# Reading the interface between a minibinder and FMN reductase

The binder covers a surface of bacterial FMN reductase made up of the N-terminal segment, the end of a helix, neighboring loops and a stretch near the C terminus. It is a 66-residue minibinder that meets this surface with two helices. All structures and outcomes here are computed predictions, not measurements.

Target sequence: MTAPLNIVAVSGGAYRPSRTLVLAEAILAGLAERVLATFRFVELSEIARPLGGALSRDELPEAVEEQLRAIENADLLVVASPVYRGSYPGLLKHLFDLVGMEALVDTPVLLAATGGSPLHALVIDHQLRPLFSFFQAITLPIGVYATEGDFSDYRVASEALKARIRLAVERAVPLLGVPELRKIA

Starting binder, the first running best: SSEAAKEKHDALIKLRKQRRRLMRRIFRAVKEYKASGGDPEIKARIEALFEELEKTEAAILAVEAL

Backbone model:
Amino acid sequence: MTAPLNIVAVSGGAYRPSRTLVLAEAILAGLAERVLATFRFVELSEIARPLGGALSRDELPEAVEEQLRAIENADLLVVASPVYRGSYPGLLKHLFDLVGMEALVDTPVLLAATGGSPLHALVIDHQLRPLFSFFQAITLPIGVYATEGDFSDYRVASEALKARIRLAVERAVPLLGVPELRKIA
Amino acid sequence: SSEAAKEKHDALIKLRKQRRRLMRRIFRAVKEYKASGGDPEIKARIEALFEELEKTEAAILAVEAL
């Protein structure tokens, strides 16, 4: 009897429409072609106000608490963040301030970001990765950075971005291990 | 209750971490097996790890059903 993997994507944009959400969707679509999993999106835009108003986890409404539980129960976490003022949004930090400190130990994490400038590509390595290093998560060395030019009409349009997404998915699957190994065995 | 839900959640986190560790061990052992040209001791280890994986997956499903 096989239990499906839980794959959770966090989209860090505070508003819709969101190229960050589009990027997360494209990454999860690629994963869906490779693994048997349930997929969940945690969109900050949908929980921003009750999250931002909470000083501690016990103040969260159940609907928001459920999103934290989904993150903590993930077999792979995809974190896609816009660049706000050279970094990830403060609300994204606040979300992870409420995640259990030991819940993400050894969790595979694929990092992604969207920004207005190529100069912000290092937000993944300089801002996001250290956050998940605190959690002792297994962040993939590869990340996916996209700019506005990689999208058309809120869809991934760039062949370079599509290829980068495929590569990131290819590198994530071995950390999950099971579907390809079971086919071989 | 809220306490029962937390206990279920904590148990699932631990079981899924255990499953991921087993999956990675199997992945590495399969690579070793292929590199060895089919060493039967490595094959036996892979089979034992799959048995542990099946038990862990059954436990996940059982806890989720609660």

## The first helix and its flanks

Do M to W at position 23 and F to R at position 27 make the binder bind better? No, predicted binding stays about the same, and neither is kept. Binder W23 adds target G177 and L181 to methionine's contact with V178. Binder R27 gives up target L181 but hydrogen-bonds to the backbone of P174.

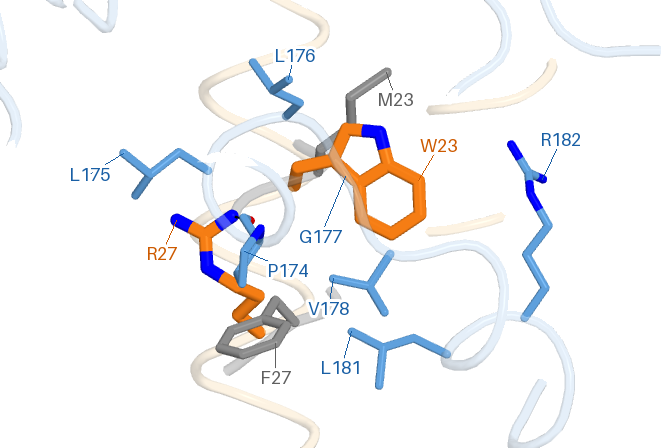
M to W at position 23 and F to R at position 27 near target P174 and V178, with old side chains gray, new ones orange and target residues blue. Dashes in these pictures mark polar contacts in a single prediction; the discussion ignores those that don't recur across predictions.

Do L to F at position 12, K to Q at 17, E to L at 57 and I to V at 60 weaken the interaction? Yes, the predicted interaction weakens greatly, and the variant cannot be placed reliably. Binder K17 normally bonds to the backbone of target E102, and binder E57 pairs with target R182. Leucine cannot form that salt bridge, which may contribute.

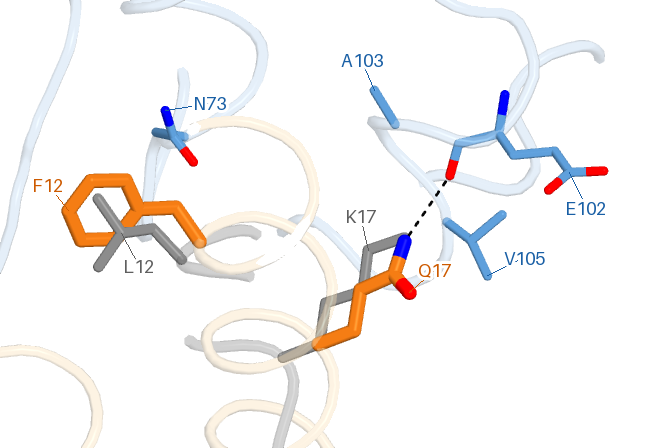
K to Q at position 17 and L to F at 12, near target N73 and E102.

Would I to W at position 13, R to K at 19, F to V at 27 and L to I at 61 compromise the binder's hold? Yes, severely in the prediction, which yields no dependable structure. Tryptophan may crowd target E72, where binder I13 rests, and lysine may not reproduce arginine's links to target A3 and D75.

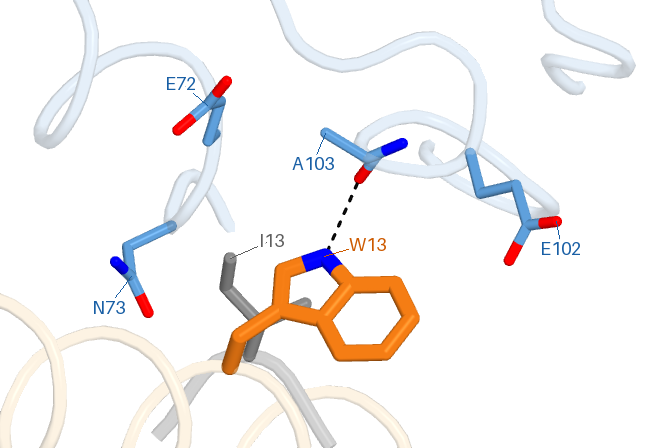
I to W at position 13, near target E72 and A103.

What is the expected effect of H to N at position 9, K to E at 14 and M to G at 23? Essentially none is expected, so the starting design stays. Binder N9 preserves histidine's contacts with target R69 and E72, and position 14 has no stable partner. Glycine loses the packing against target V178, suggesting that this contact is dispensable here.

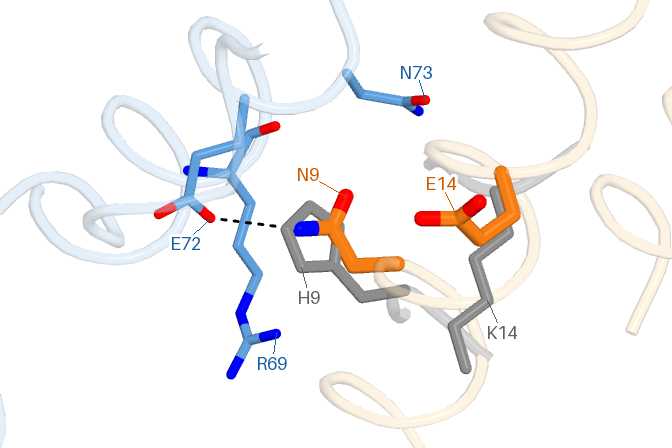
H to N at position 9 and K to E at 14, with target R69 and E72.

## The acidic center and its surroundings

A variant with R to Q at position 16, K to R at 17 and R to E at 19 binds about as well as the running best: true or false? False; predicted binding is far worse, with no trustworthy placement. Binder R16 and R19 both form salt bridges with target D75. Glutamine removes one positive charge and glutamate reverses the other, probably repelling the aspartate.

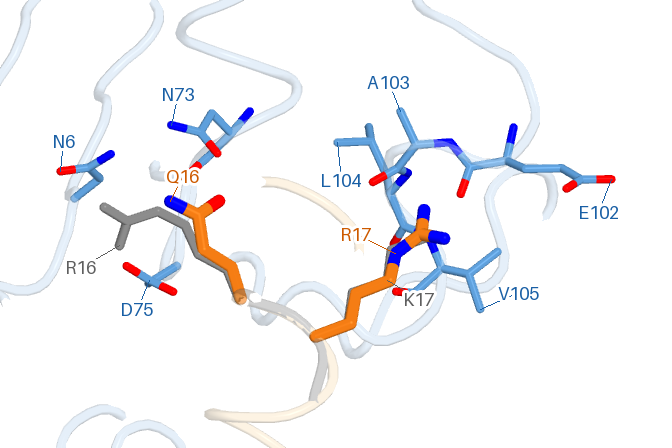
K to R at position 17 and R to Q at 16, overlaid on the earlier pose near target D75 and E102.

Do L to E at position 12, R to M at 16 and R to Y at 20 improve binding? No, modelled binding falls sharply, and the arrangement is uncertain. In the running best, binder R20 joins R16 at target D75 and hydrogen-bonds to target A74 and T107. Neutral replacements are unlikely to sustain that network.

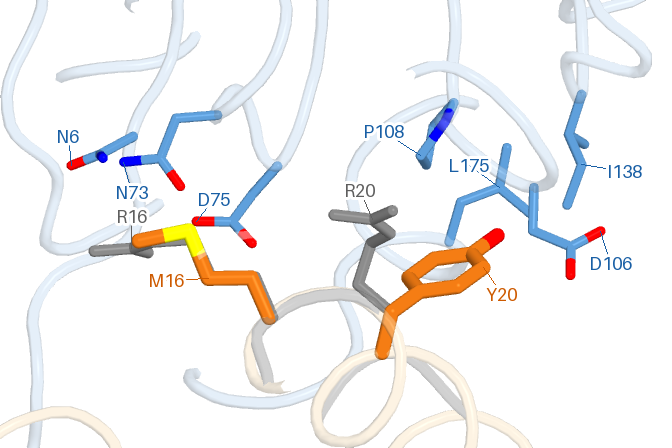
R to Y at position 20 and R to M at 16, overlaid on the earlier pose near target N73 and D75.

Do I to V at position 13, K to R at 17, M to W at 23 and F to R at 27 weaken the interaction? No, the predicted interaction tightens, and all four enter the running best. Binder V13 still rests on target E72, while binder R17 bonds to the backbone of target V105 as well as E102. Binder W23 covers target G177, L181 and R182, and binder R27 bonds to the backbone of target P174. Those last two changes are neutral as a pair, so the gain seems to need position 13, 17 or both.

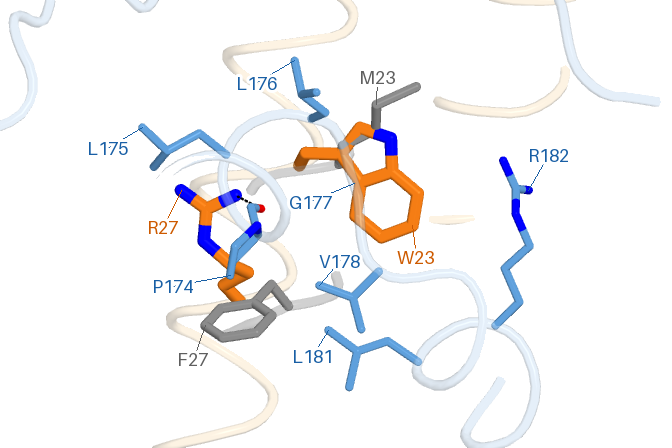
M to W at position 23 and F to R at 27, near target P174 and L181.

Would K to E at position 6, H to F at 9, L to R at 12 and E to Q at 57 compromise the hold? Yes, a much weaker hold is predicted, without a reliable structure. Phenylalanine cannot replace the hydrogen bond from binder H9 to target E72, though the other changes may share responsibility.

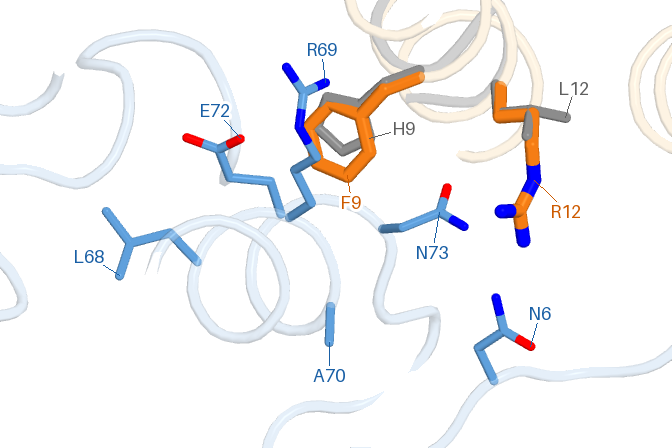
H to F at position 9 and L to R at 12, overlaid on the earlier pose near target R69 and E72.

How are K to Q at position 6, R to T at 16 and L to F at 61 expected to affect binding? They are expected to diminish it greatly. Short, neutral threonine loses arginine's salt bridge to target D75 and hydrogen bonds to P4 and N73, probably the main cost. Binder F61 keeps target M1 but loses A3, and a new bond from binder Q6 to target R69 does not compensate.

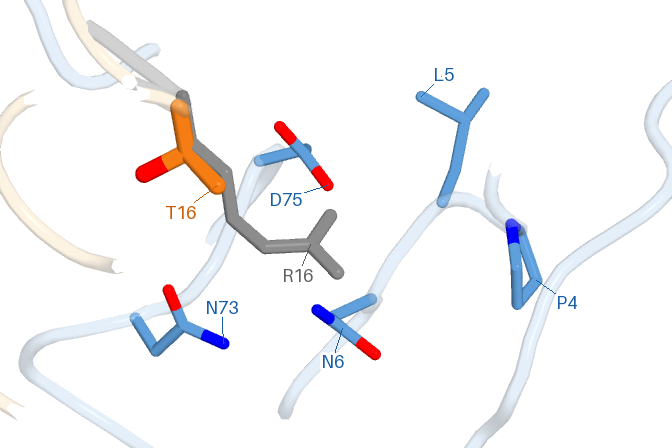
R to T at position 16, near target P4, N73 and D75.

True or false: R to E at position 19 and R to A at 27 leave binding about equal? False; computed binding is far worse, with no settled pose. Glutamate would put a negative charge where binder R19 pairs with target D75, and alanine cannot reach the backbone of target P174.

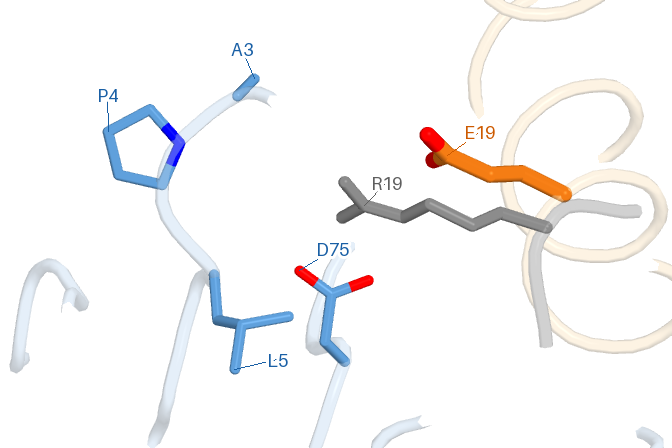
R to E at position 19, near target A3, P4 and D75.

Do H to N at position 9, R to K at 17 and W to Y at 23 improve binding? No, predicted binding is about level, and the changes are not kept. Binder N9 bonds to target E72 and N73, while binder K17 keeps target E102 but loses V105. Tyrosine lies against target L176, G177 and V178, apparently an adequate aromatic substitute.

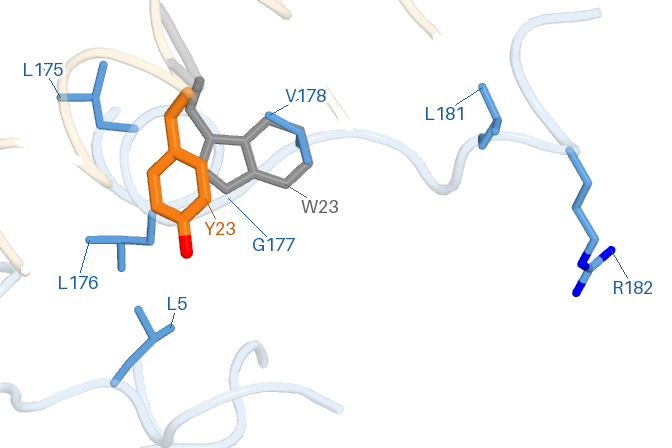
W to Y at position 23, near target L176, G177 and V178.

Do A to F at position 5, R to K at 19, R to W at 21 and I to K at 46 weaken the interaction? Yes, the modelled interaction is much weaker. Binder K19 only grazes target A3 and D75, suggesting that charge cannot replace arginine's reach and multiple hydrogen-bond donors. Binder W21 loses a salt bridge to target D106. Positions 5 and 46 make little contact either way.

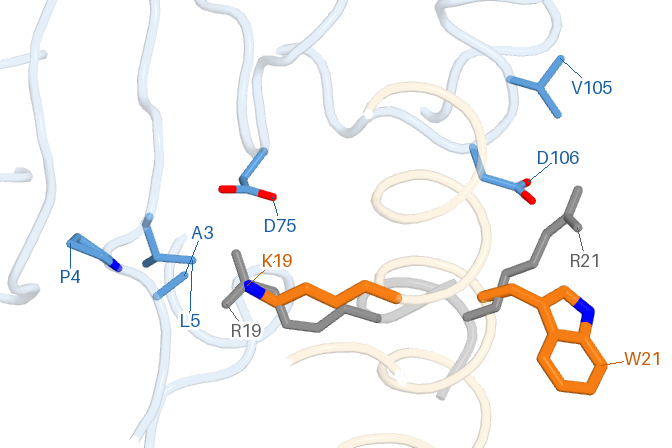
R to K at position 19 and R to W at 21, near target D75 and D106.

Would H to Y at position 9 and K to W at 43 compromise the hold? Yes, the predicted loss is large, and the placement is unclear. Tyrosine may be too bulky for histidine's spot against target R69 and E72. Binder K43 merely brushes target I184, but tryptophan there could also interfere.

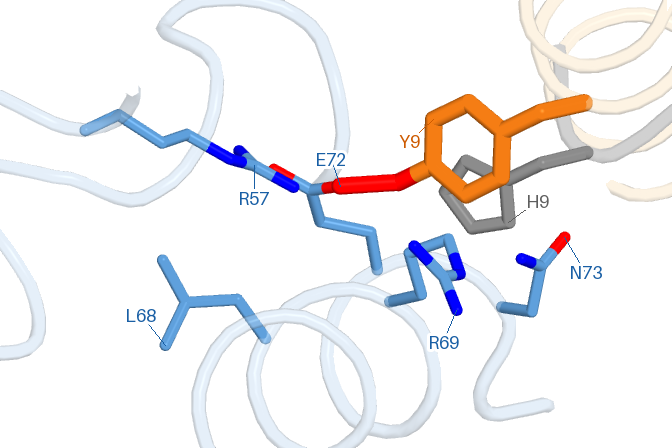
H to Y at position 9, near target R69 and E72.

What should H to Y at position 9, R to N at 20, R to H at 24 and K to R at 43 do to binding? They are expected to diminish it sharply, leaving no credible pose. Binder R20 and R24 pair with target D75 and D106 respectively. Shorter, largely neutral replacements probably forfeit both salt bridges, and tyrosine is again suspect.

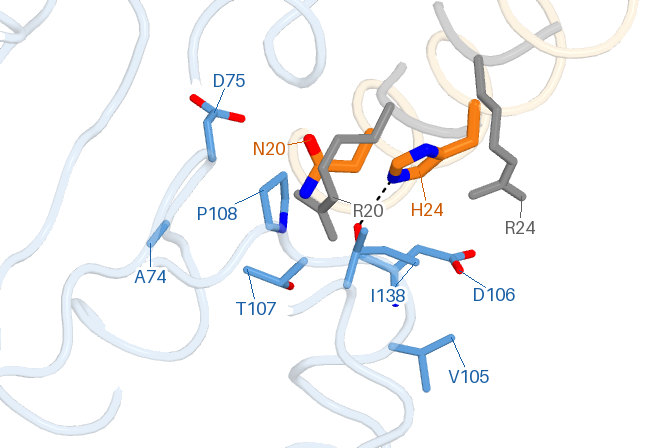
R to N at position 20 and R to H at 24, near target D75 and D106.

## The two helices and the target's terminal segments

A variant with E to K at position 51 and L to E at 61 matches the running best: true or false? False; it is predicted to bind better, and both changes carry forward. Binder position 51 has no lasting target contact, and E61 loses leucine's packing against target M1 and A3, so local contacts do not explain the gain. Elsewhere, binder W23 picks up target L5 and L176.

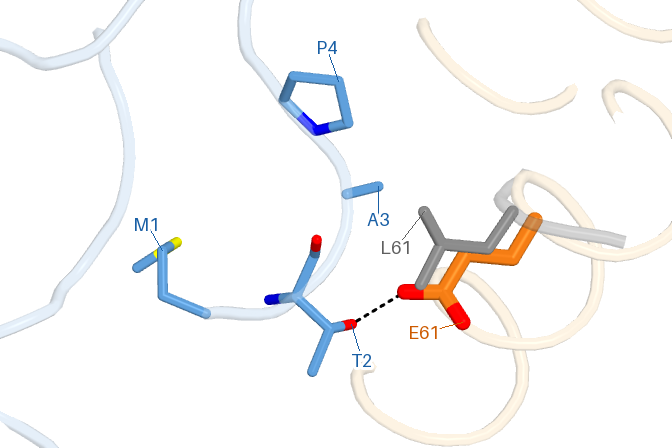
L to E at position 61, near target M1 and A3.

Do I to L at position 46, F to P at 50 and E to L at 61 improve binding? Yes, predicted binding goes up, making this the running best. Binder L61 regains its nonpolar contact with target M1 and A3, while binder L46 only skims target L181 and I184. Proline, which often bends helices, keeps target L181 but loses V178 and R182. No single change can take the credit.

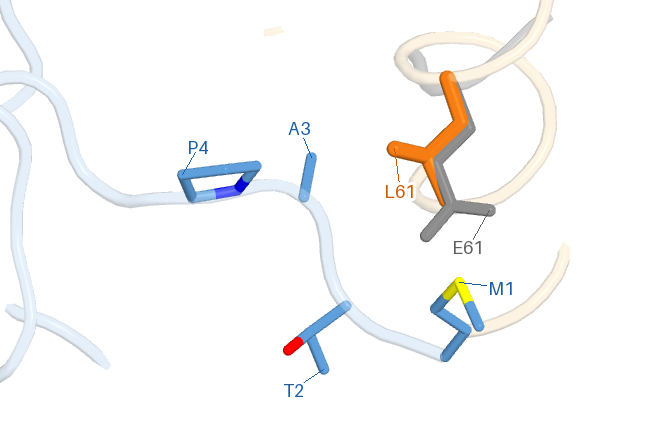
E to L at position 61, near target M1 and A3.

Do R to L at position 17, R to E at 19 and E to D at 57 weaken the interaction? Yes, drastically in the prediction, with no convincing bound structure. Leucine cannot donate arginine's hydrogen bonds to target E102 and V105, and glutamate again risks repelling target D75. Aspartate may also fall short of the backbone of target A3.

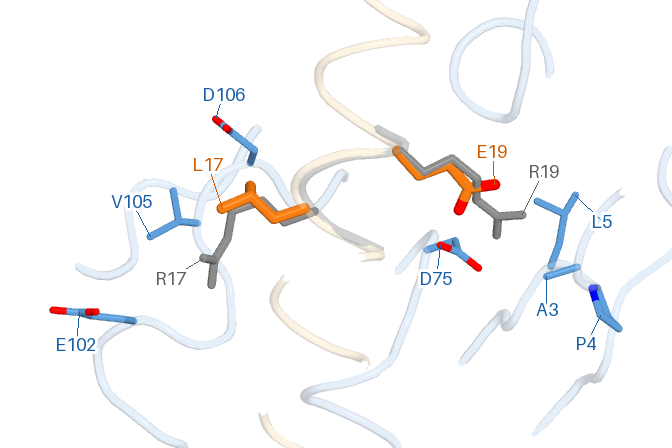
R to L at position 17 and R to E at 19, overlaid on the earlier pose near target D75 and V105.

Would H to N at position 9, R to K at 17, W to K at 23 and P to Y at 50 compromise the hold? Yes, the predicted hold weakens, so none is kept. Binder K17 loses the backbone bonds to target E102 and V105. Binder K23 bonds to target L176 but covers less surface than tryptophan, and binder R20 loses its salt bridge to target D75. These losses seem to outweigh tyrosine's wider packing against target V178, L181 and I184.

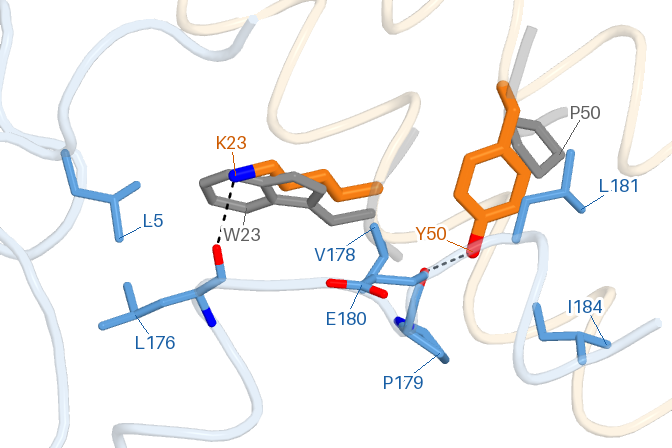
W to K at position 23 and P to Y at 50, near target L176, V178 and L181.

## The whole interface

The best design overall carries V13, R17, W23, R27, L46, P50 and K51, with L61 restored. It is predicted to bind far better than the start, through a confidently modelled interface.

Final binder: SSEAAKEKHDALVKLRRQRRRLWRRIRRAVKEYKASGGDPEIKARLEALPKELEKTEAAILAVEAL

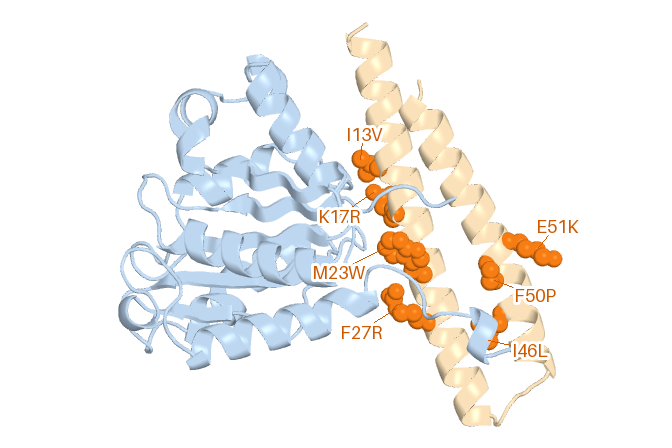
The final complex, with the target pale blue, the binder pale orange and side chains that differ from the start as orange spheres.

The predictions favor arginines at binder positions 16, 19 and 20, which surround target D75 and bond to nearby backbone. Binder R21 and R24 pair with target D106, while binder R17 and R27 reach the backbone of target loops. Around this charged center, the favored binder has histidine or asparagine at position 9, a compact nonpolar residue at 13 and an aromatic at 23, although bulk there is not always needed. Binder E57, I60 and L61 meet the target's N terminus, with leucine at 61 not essential.

The predictions argue against replacing the central arginines, even with lysine at position 19, and against phenylalanine or tyrosine at position 9. Because every variant combines changes, these preferences are inferences from recurring patterns.